Tuning a minibinder against a NADAR family protein

The target is a NADAR family protein, or possibly one domain of it, and the binder is an 87-residue minibinder.

Target sequence: MTEEIRFYRAVGPYGFLSNLYRQPLFFEGRFFRSAEDAYQYGKPRKTEVADWLVAAPSPHLCAAAAHALFAFDVRPDWNQIKLERMRQVLRAKFTQHRELKLSLLQTGDARLIEESATDAFWGIGKTRKGKNMLGVLLMEIRQELREEKDGR

Starting binder: MRIRLDGVTVDAPYDEAVRRRAASGIVEIPVVPVDADDPDDVWLVISAERPATGEVTRVFARVPDGTIRVGALTIHRDGDTATITWD

Co-folded model of the target and the binder:
Amino acid sequence: MTEEIRFYRAVGPYGFLSNLYRQPLFFEGRFFRSAEDAYQYGKPRKTEVADWLVAAPSPHLCAAAAHALFAFDVRPDWNQIKLERMRQVLRAKFTQHRELKLSLLQTGDARLIEESATDAFWGIGKTRKGKNMLGVLLMEIRQELREEKDGR
Amino acid sequence: MRIRLDGVTVDAPYDEAVRRRAASGIVEIPVVPVDADDPDDVWLVISAERPATGEVTRVFARVPDGTIRVGALTIHRDGDTATITWD
Repeated sequence: MTEEIRFYRAVGPYGFLSNLYRQPLFFEGRFFRSAEDAYQYGKPRKTEVADWLVAAPSPHLCAAAAHALFAFDVRPDWNQIKLERMRQVLRAKFTQHRELKLSLLQTGDARLIEESATDAFWGIGKTRKGKNMLGVLLMEIRQELREEKDGR
Repeated sequence: MRIRLDGVTVDAPYDEAVRRRAASGIVEIPVVPVDADDPDDVWLVISAERPATGEVTRVFARVPDGTIRVGALTIHRDGDTATITWD
């Protein structure tokens, strides 16, 4: 009963769990090509920098660019709000696309683990001891969707 | 890939963000492969601040063999080595 699903980037049968998966979603009054773009758009304090991030050739490069931002370009409260922003983005992703909702539910009770070597907050990091907060949020949303489907 | 910036050479493994302070300025250069199956198909994501002026340059640069100019930067790639200079 402790099955694990490990995912990294938008490849393979579980690539849909990655923020890099190219599925347009509507968030904060506009469309984004991926959850990654939607999430990172909120990180810069200036709209022109946010627009530069989502103009990246790919969601992967959008993420890299966001990690390369100078501290003065990042909103000062980012660390306080980023978890809830990601939750709202992921909720949009999995409620707006029925096939993704069903695919997420089909993961059952498996632990969902982002195998990022470079991110110990969202993934498990190089030491594999990271917080895996992306996996945590995905499992929380899976449970929310399961309760909604049960009709209460 | 090897990145040369102001005479300093660093090894930048693919699929890893690498940030380096150059002797002539502050330069952060994540190295991100575009395609894991083709290590020669490389993008650089560059956020750079020119030290003399404080000018900030932010670019996405696909780096083929040869020389390209993007923003305030010139990038010259020769095989597995890319040299980045301010214009």

The target's site is largely helical and nonpolar, including Trp52, Leu61, Ala64, Ala65, Ala68 and Phe72, with Pro57 and Phe70 in adjoining loops. Its polar residues include Arg9, Glu48, His60, His67 and Asp73. The binder meets it mainly with beta strands.

All structures and outcomes here are computed, and none has been tested by experiment. Each trial alters the working design, the best so far, and is compared with it. Changed residues always belong to the binder, and the residues they touch belong to the target.

1. Glu49, on strand 5, lies against the target's Phe70. What does reversing its charge with Glu49Arg do?

Result: Predicted binding is stronger, and the change is kept. Arg49 touches both Phe70 and Phe72, probably because its longer side chain reaches further and its positive charge suits aromatic rings.

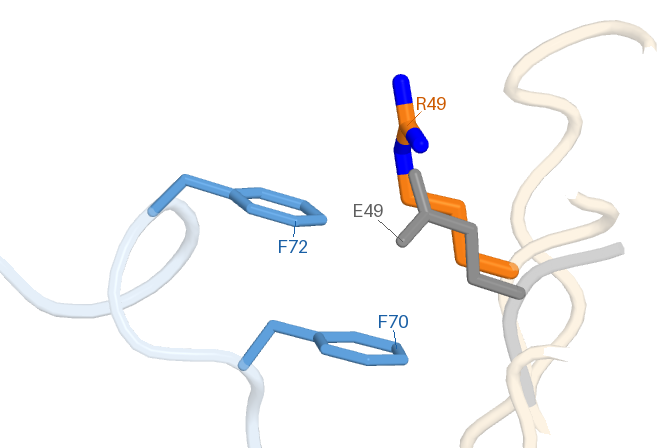
Glu49Arg beside the target's Phe70 and Phe72, with the old side chain gray, the new one orange and target residues blue. In every panel, a dashed line is a polar contact in that particular model; the description keeps to bonds found in a majority of the models.

2. Glu55, on strand 6, has no lasting contact with the target. How does the same swap, Glu55Arg, fare here?

Result: It is predicted to be tolerated, without gain, so Glu55 stays. Arginine makes no steady contact either, which suggests that added positive charge is not enough in itself.

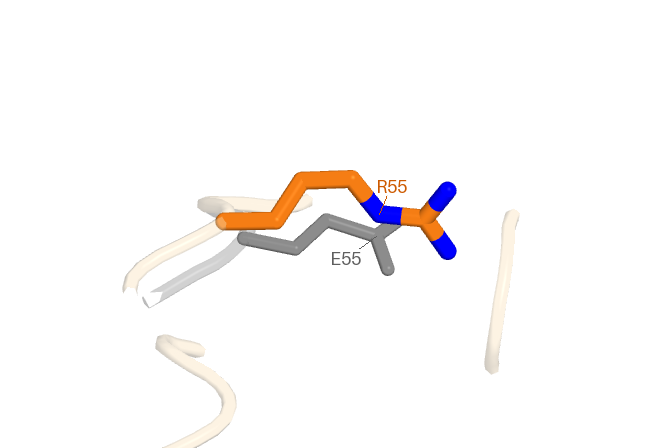
Glu55Arg, with no target residue close enough to draw.

3. Arg58, on strand 6, rests on Val49 and Trp52, makes a backbone hydrogen bond to Trp52 and forms a salt bridge with Asp73. What follows from Arg58Lys?

Result: Predicted affinity is about the same, and arginine is retained. Lysine, also long and positive, reproduces all these contacts.

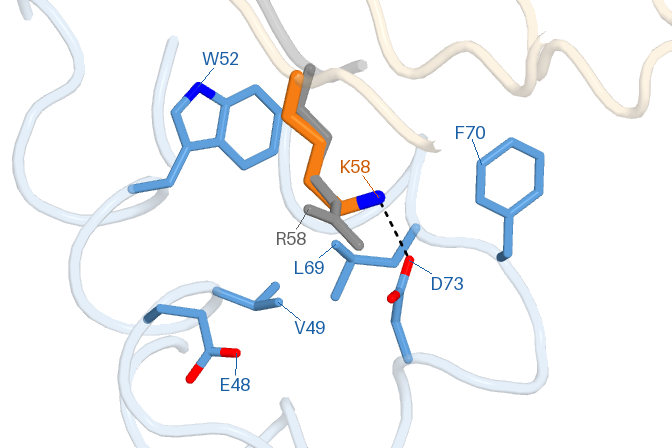
Arg58Lys with the target's Glu48, Val49, Trp52 and Asp73.

4. Pro30, on strand 4, sits against Ala64 and Ala68. What is the effect of Pro30Ala?

Result: The change is predicted to improve binding and joins the working design. Ala30 only grazes Ala64, but binder Ala17 gains contact with Ala68, and binder Ile26 and Glu28 with Phe70. Proline fits poorly in strands, so removing it may let the sheet settle against the target.

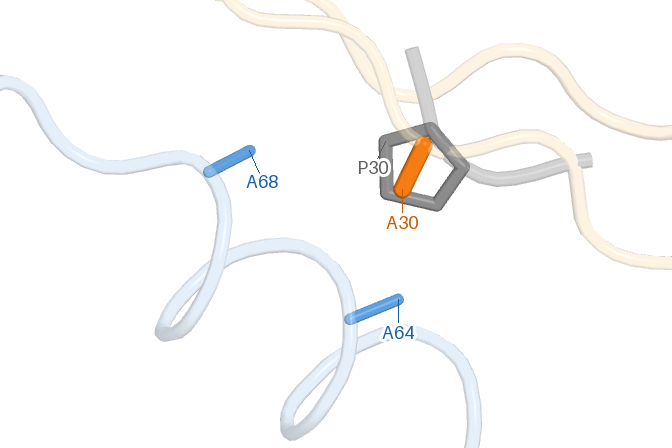
Pro30Ala next to the target's Ala64 and Ala68.

5. Asp41, in a loop, has no steady target contact, while Ser47, on strand 5, hydrogen-bonds to the Ala68 backbone and touches Phe70. What do Asp41Ala and Ser47Asn do together?

Result: The pair is predicted to be advantageous, and both are carried forward. Asn47 preserves serine's contacts and also packs against Ala68, while binder Arg19 gains hydrogen bonds to the His67 and Leu69 backbone. Ala41 stays out of contact. A fuller fit at position 47 is plausible, but neither change is tested alone.

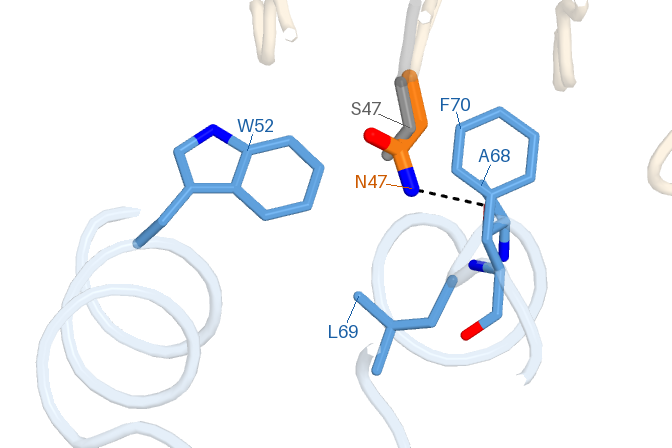
Ser47Asn among the target's Trp52, Ala68, Leu69 and Phe70.

6. Glu16, in a loop, leans on Thr118. How does the nonpolar replacement Glu16Leu compare?

Result: Predicted binding is much weaker, so it is dropped. Leucine still touches Thr118, but binder Ala17 leaves His67 and binder Arg19 loses its bonds to the His67 and Leu69 backbone. The change may unsettle this whole stretch of the binder.

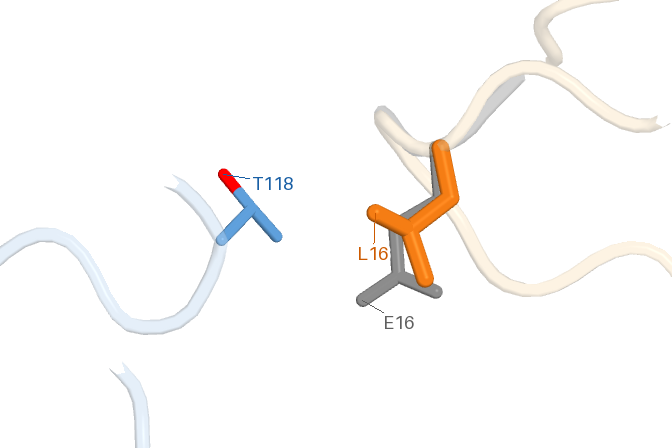
Glu16Leu beside the target's Thr118.

7. Ile46, on strand 5, only brushes Trp52. What happens with Ile46Lys?

Result: This is a far poorer predicted binder and is discarded. Lysine also just brushes Trp52, but the binder shifts on the target and loses contacts with His60, His67 and Leu69. Strand side chains alternate sides, so Ile46 probably faces the binder's core, where a charge would be disruptive.

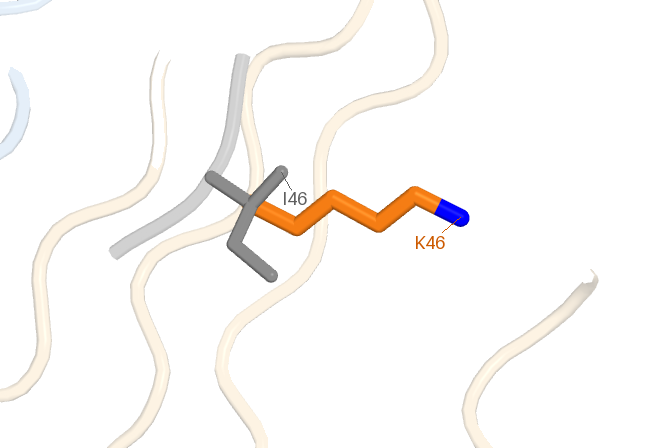
Ile46Lys, with no target residue near enough to show.

8. Asp15, in a loop, forms a salt bridge with Arg9 and a hydrogen bond with His60. What does Asp15Thr bring?

Result: Predicted affinity is lower, and aspartate stays. Threonine makes only glancing contact with Arg9, His60, His67 and Thr118. Both polar links are gone, which is the likely cost of removing the carboxylate.

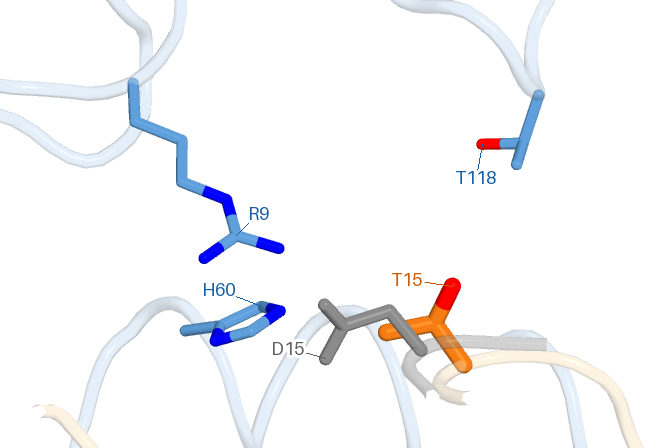
Asp15Thr with the target's Arg9, His60 and Thr118.

9. In the working design, Arg58 forms salt bridges with Glu48 and Asp73 and lies on Trp52. What comes of shortening it with Arg58Ala?

Result: Predicted binding is essentially unchanged, and the change is not adopted. Alanine touches Trp52 and makes a backbone hydrogen bond to it, but has no salt bridges. Those apparently add little, perhaps because water competes for exposed charges.

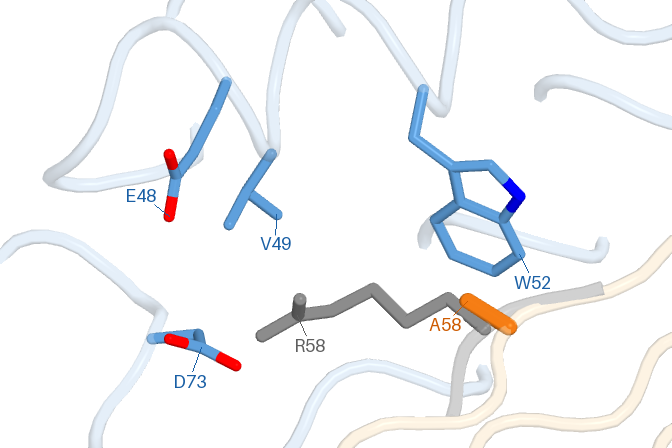
Arg58Ala with the target's Glu48, Val49, Trp52 and Asp73.

10. Asp15 links to Arg9 and His60, and Glu28, on strand 4, touches Phe70. How do Asp15Glu and Glu28Tyr perform as a pair?

Result: They are predicted to be highly damaging, and neither is kept. Glu15 retains both polar links, and Tyr28 touches Ala68 as well as Phe70. However, binder Arg19, Ala30 and Val32 lose contacts with His67, Ala68 and Ala64, respectively. Extra bulk may displace the sheet, though this trial cannot say which change is responsible.

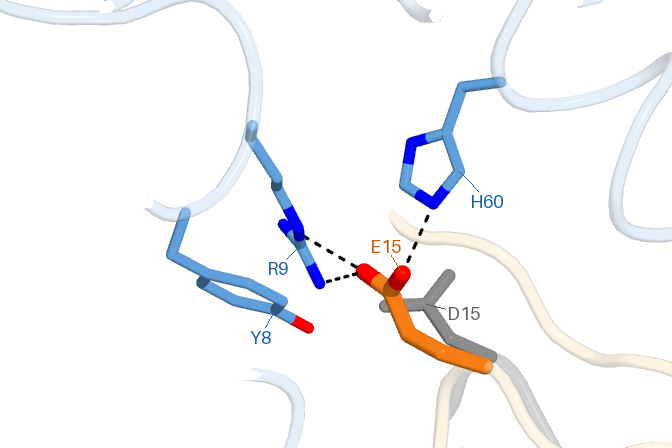
Asp15Glu near the target's Tyr8, Arg9 and His60.

11. Val45, on strand 5, nestles against Trp52, Ala64 and Ala65. What does the much larger side chain of Val45Trp do?

Result: It is predicted to impair binding severely, so valine remains. Tryptophan touches Trp52, Ala56 and Ala65 but not Ala64, and binder Trp43 comes off Pro57 and Leu61. The space seems too tight for a large ring.

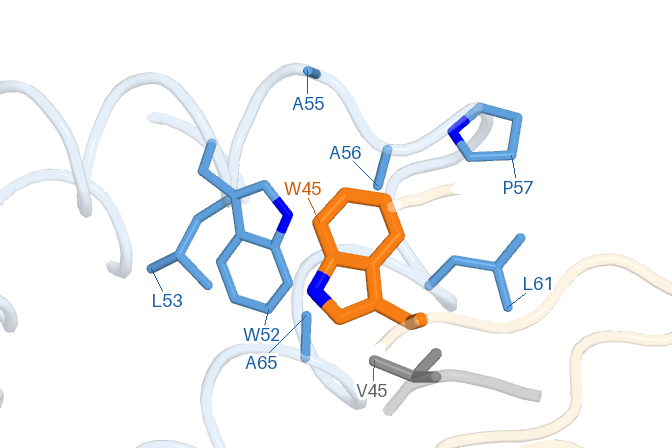
Val45Trp amid the target's Trp52, Ala56, Pro57, Leu61 and Ala65.

12. On strand 6, Arg58 meets Glu48, Asp73 and Trp52, while Phe60 sits among Trp52, Ala56, Pro57, Leu61 and Ala65. What is the outcome of Arg58Leu with Phe60Met?

Result: Predicted affinity is far lower, and both are set aside. Leu58 touches only Trp52, and Met60 only Ala56. Since position 58 accepts alanine, loss of the pocket-filling phenyl ring is the likelier cause, although Phe60Met is not tested separately.

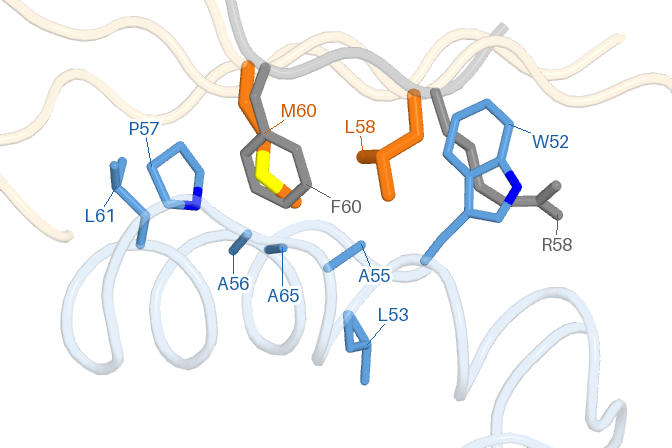
Phe60Met and Arg58Leu, with the target's Trp52, Ala56, Pro57, Leu61 and Ala65.

13. Glu28 lies against the ring of Phe70. How does Glu28Phe fare on its own?

Result: Predicted binding is greatly weakened, and glutamate stays. Phe28 finds no steady contact, and binder Ala17 and Arg19 lose their hold around His67. Together with trial 10, this suggests that an aromatic ring here disturbs how the binder sits.

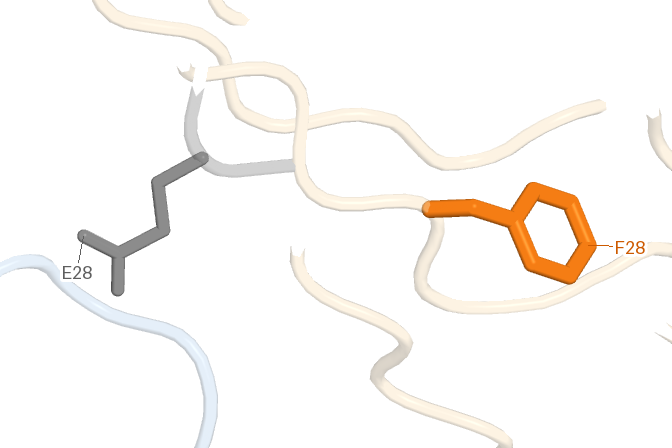
Glu28Phe, with the old binder laid onto the new pose and no target residue close enough to draw.

14. Arg19, on strand 3, hydrogen-bonds to the backbone of His67, Ala68 and Leu69. What does Arg19Asp change?

Result: The variant is a poorer predicted binder and is not kept. Aspartate has no steady target contact. It is short, and its negative charge probably suits the target's backbone carbonyl oxygens badly.

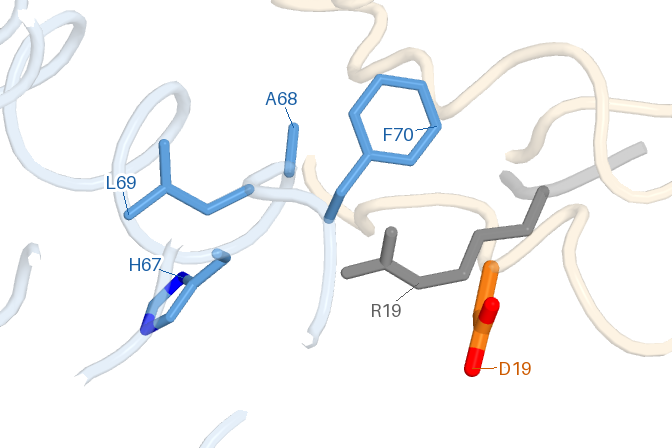
Arg19Asp with the target's His67, Ala68, Leu69 and Phe70.

15. On strand 4, Ile29 skims Phe70 and Val32 rests on Ala64. What do Ile29Ala and Val32Tyr do in combination?

Result: They are predicted to be very damaging and are dropped. Ala29 loses touch with the target, while Tyr32 spreads over His60, Leu61 and Ala64. Wider contact need not mean better fit: tyrosine may crowd the interface, or alanine may leave a gap within the binder.

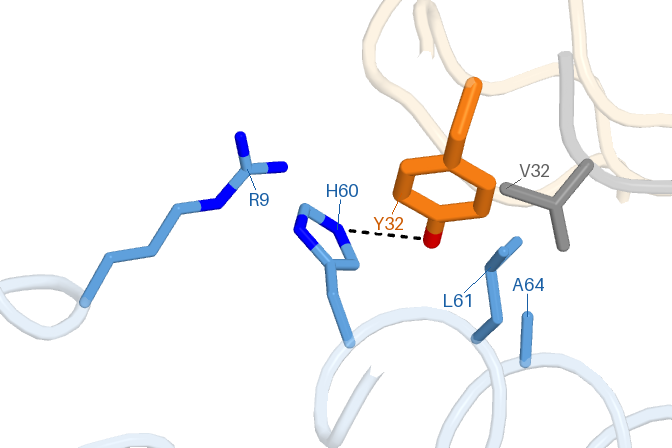
Val32Tyr with the target's Arg9, His60, Leu61 and Ala64, the old binder laid onto the new pose.

16. Ile29 has only that light contact with Phe70. What about Ile29Met alone?

Result: Predicted affinity is higher, and Met29 enters the working design. It too only skims Phe70, and binder Arg58 loses its salt bridge with Asp73. The contacts do not explain the gain.

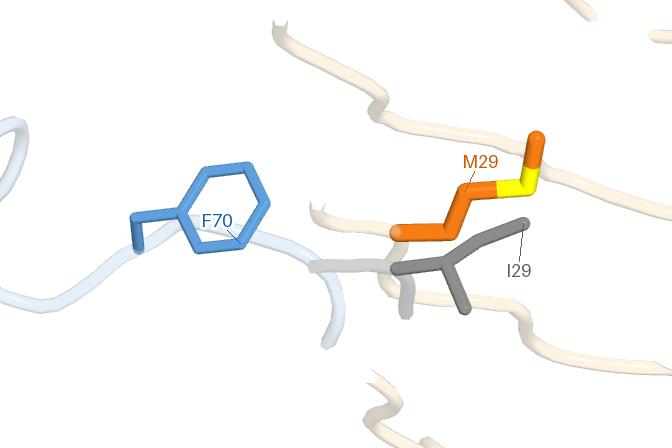
Ile29Met near the target's Phe70.

17. Arg19 now bonds to the backbone of His67 and Leu69. What is the effect of Arg19Met?

Result: The change is predicted to be tolerated, with no advantage, so arginine stays. Methionine just reaches His67 and Leu69, without hydrogen bonds. Those bonds thus seem dispensable, and aspartate's poorer showing may reflect its charge or shortness.

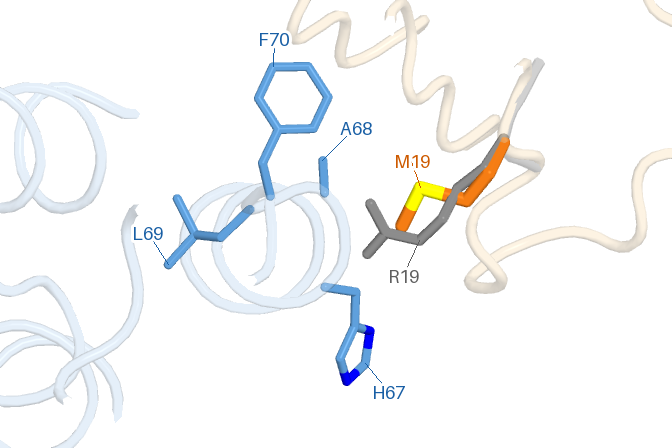
Arg19Met with the target's His67, Ala68, Leu69 and Phe70.

18. Val32 now packs against Ala64, His67 and Ala68. How does Val32Met compare?

Result: Predicted binding is far weaker, and valine is retained. Methionine makes no steady target contact, and binder Arg49 leaves Phe72. As the tyrosine variant hints, this spot seems to suit a compact side chain.

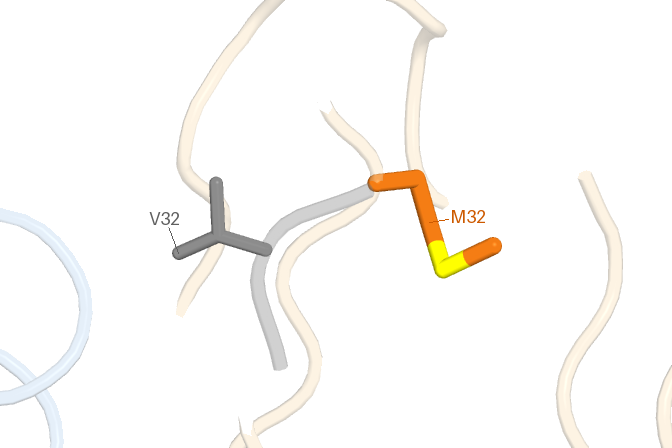
Val32Met, with the old binder laid onto the new pose and no target residue near enough to show.

The best design overall comes from trial 16 and carries Ile29Met, Pro30Ala, Asp41Ala, Ser47Asn and Glu49Arg. It is a far better predicted binder than the start, and its interface is modelled with confidence.

Final binder: MRIRLDGVTVDAPYDEAVRRRAASGIVEMAVVPVDADDPDAVWLVINARRPATGEVTRVFARVPDGTIRVGALTIHRDGDTATITWD

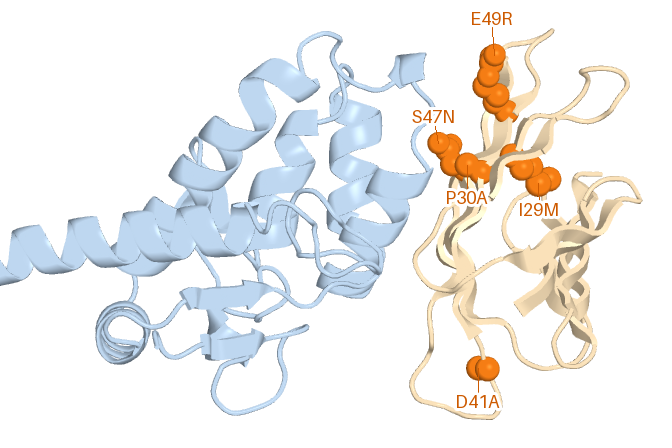
The whole final complex, with the target pale blue, the binder pale orange and side chains that differ from the start as orange spheres.

What does this target want from a binder? The predictions favor a sheet that lies close against its nonpolar helical surface. Compact binder residues, Ala30, Val32 and Val45, cover the target's Ala64, Ala65 and Ala68. Larger rings belong beside them, with binder Phe60 in the pocket by Trp52 and binder Trp43 over Pro57 and Leu61.

Around this center, the predictions favor binder Asp15 facing Arg9 and His60, binder Arg49 against Phe70 and Phe72, and a hydrogen bond from position 47 to the Ala68 backbone. Binder position 19 accepts long arginine or methionine, position 29 prefers methionine to isoleucine, and positions 55 and 58 are forgiving.

The changes to avoid in the binder, according to the predictions, are extra bulk at 32 or 45, aromatic rings at 28, proline at 30, threonine at 15, leucine at 16, aspartate at 19 and lysine at 46.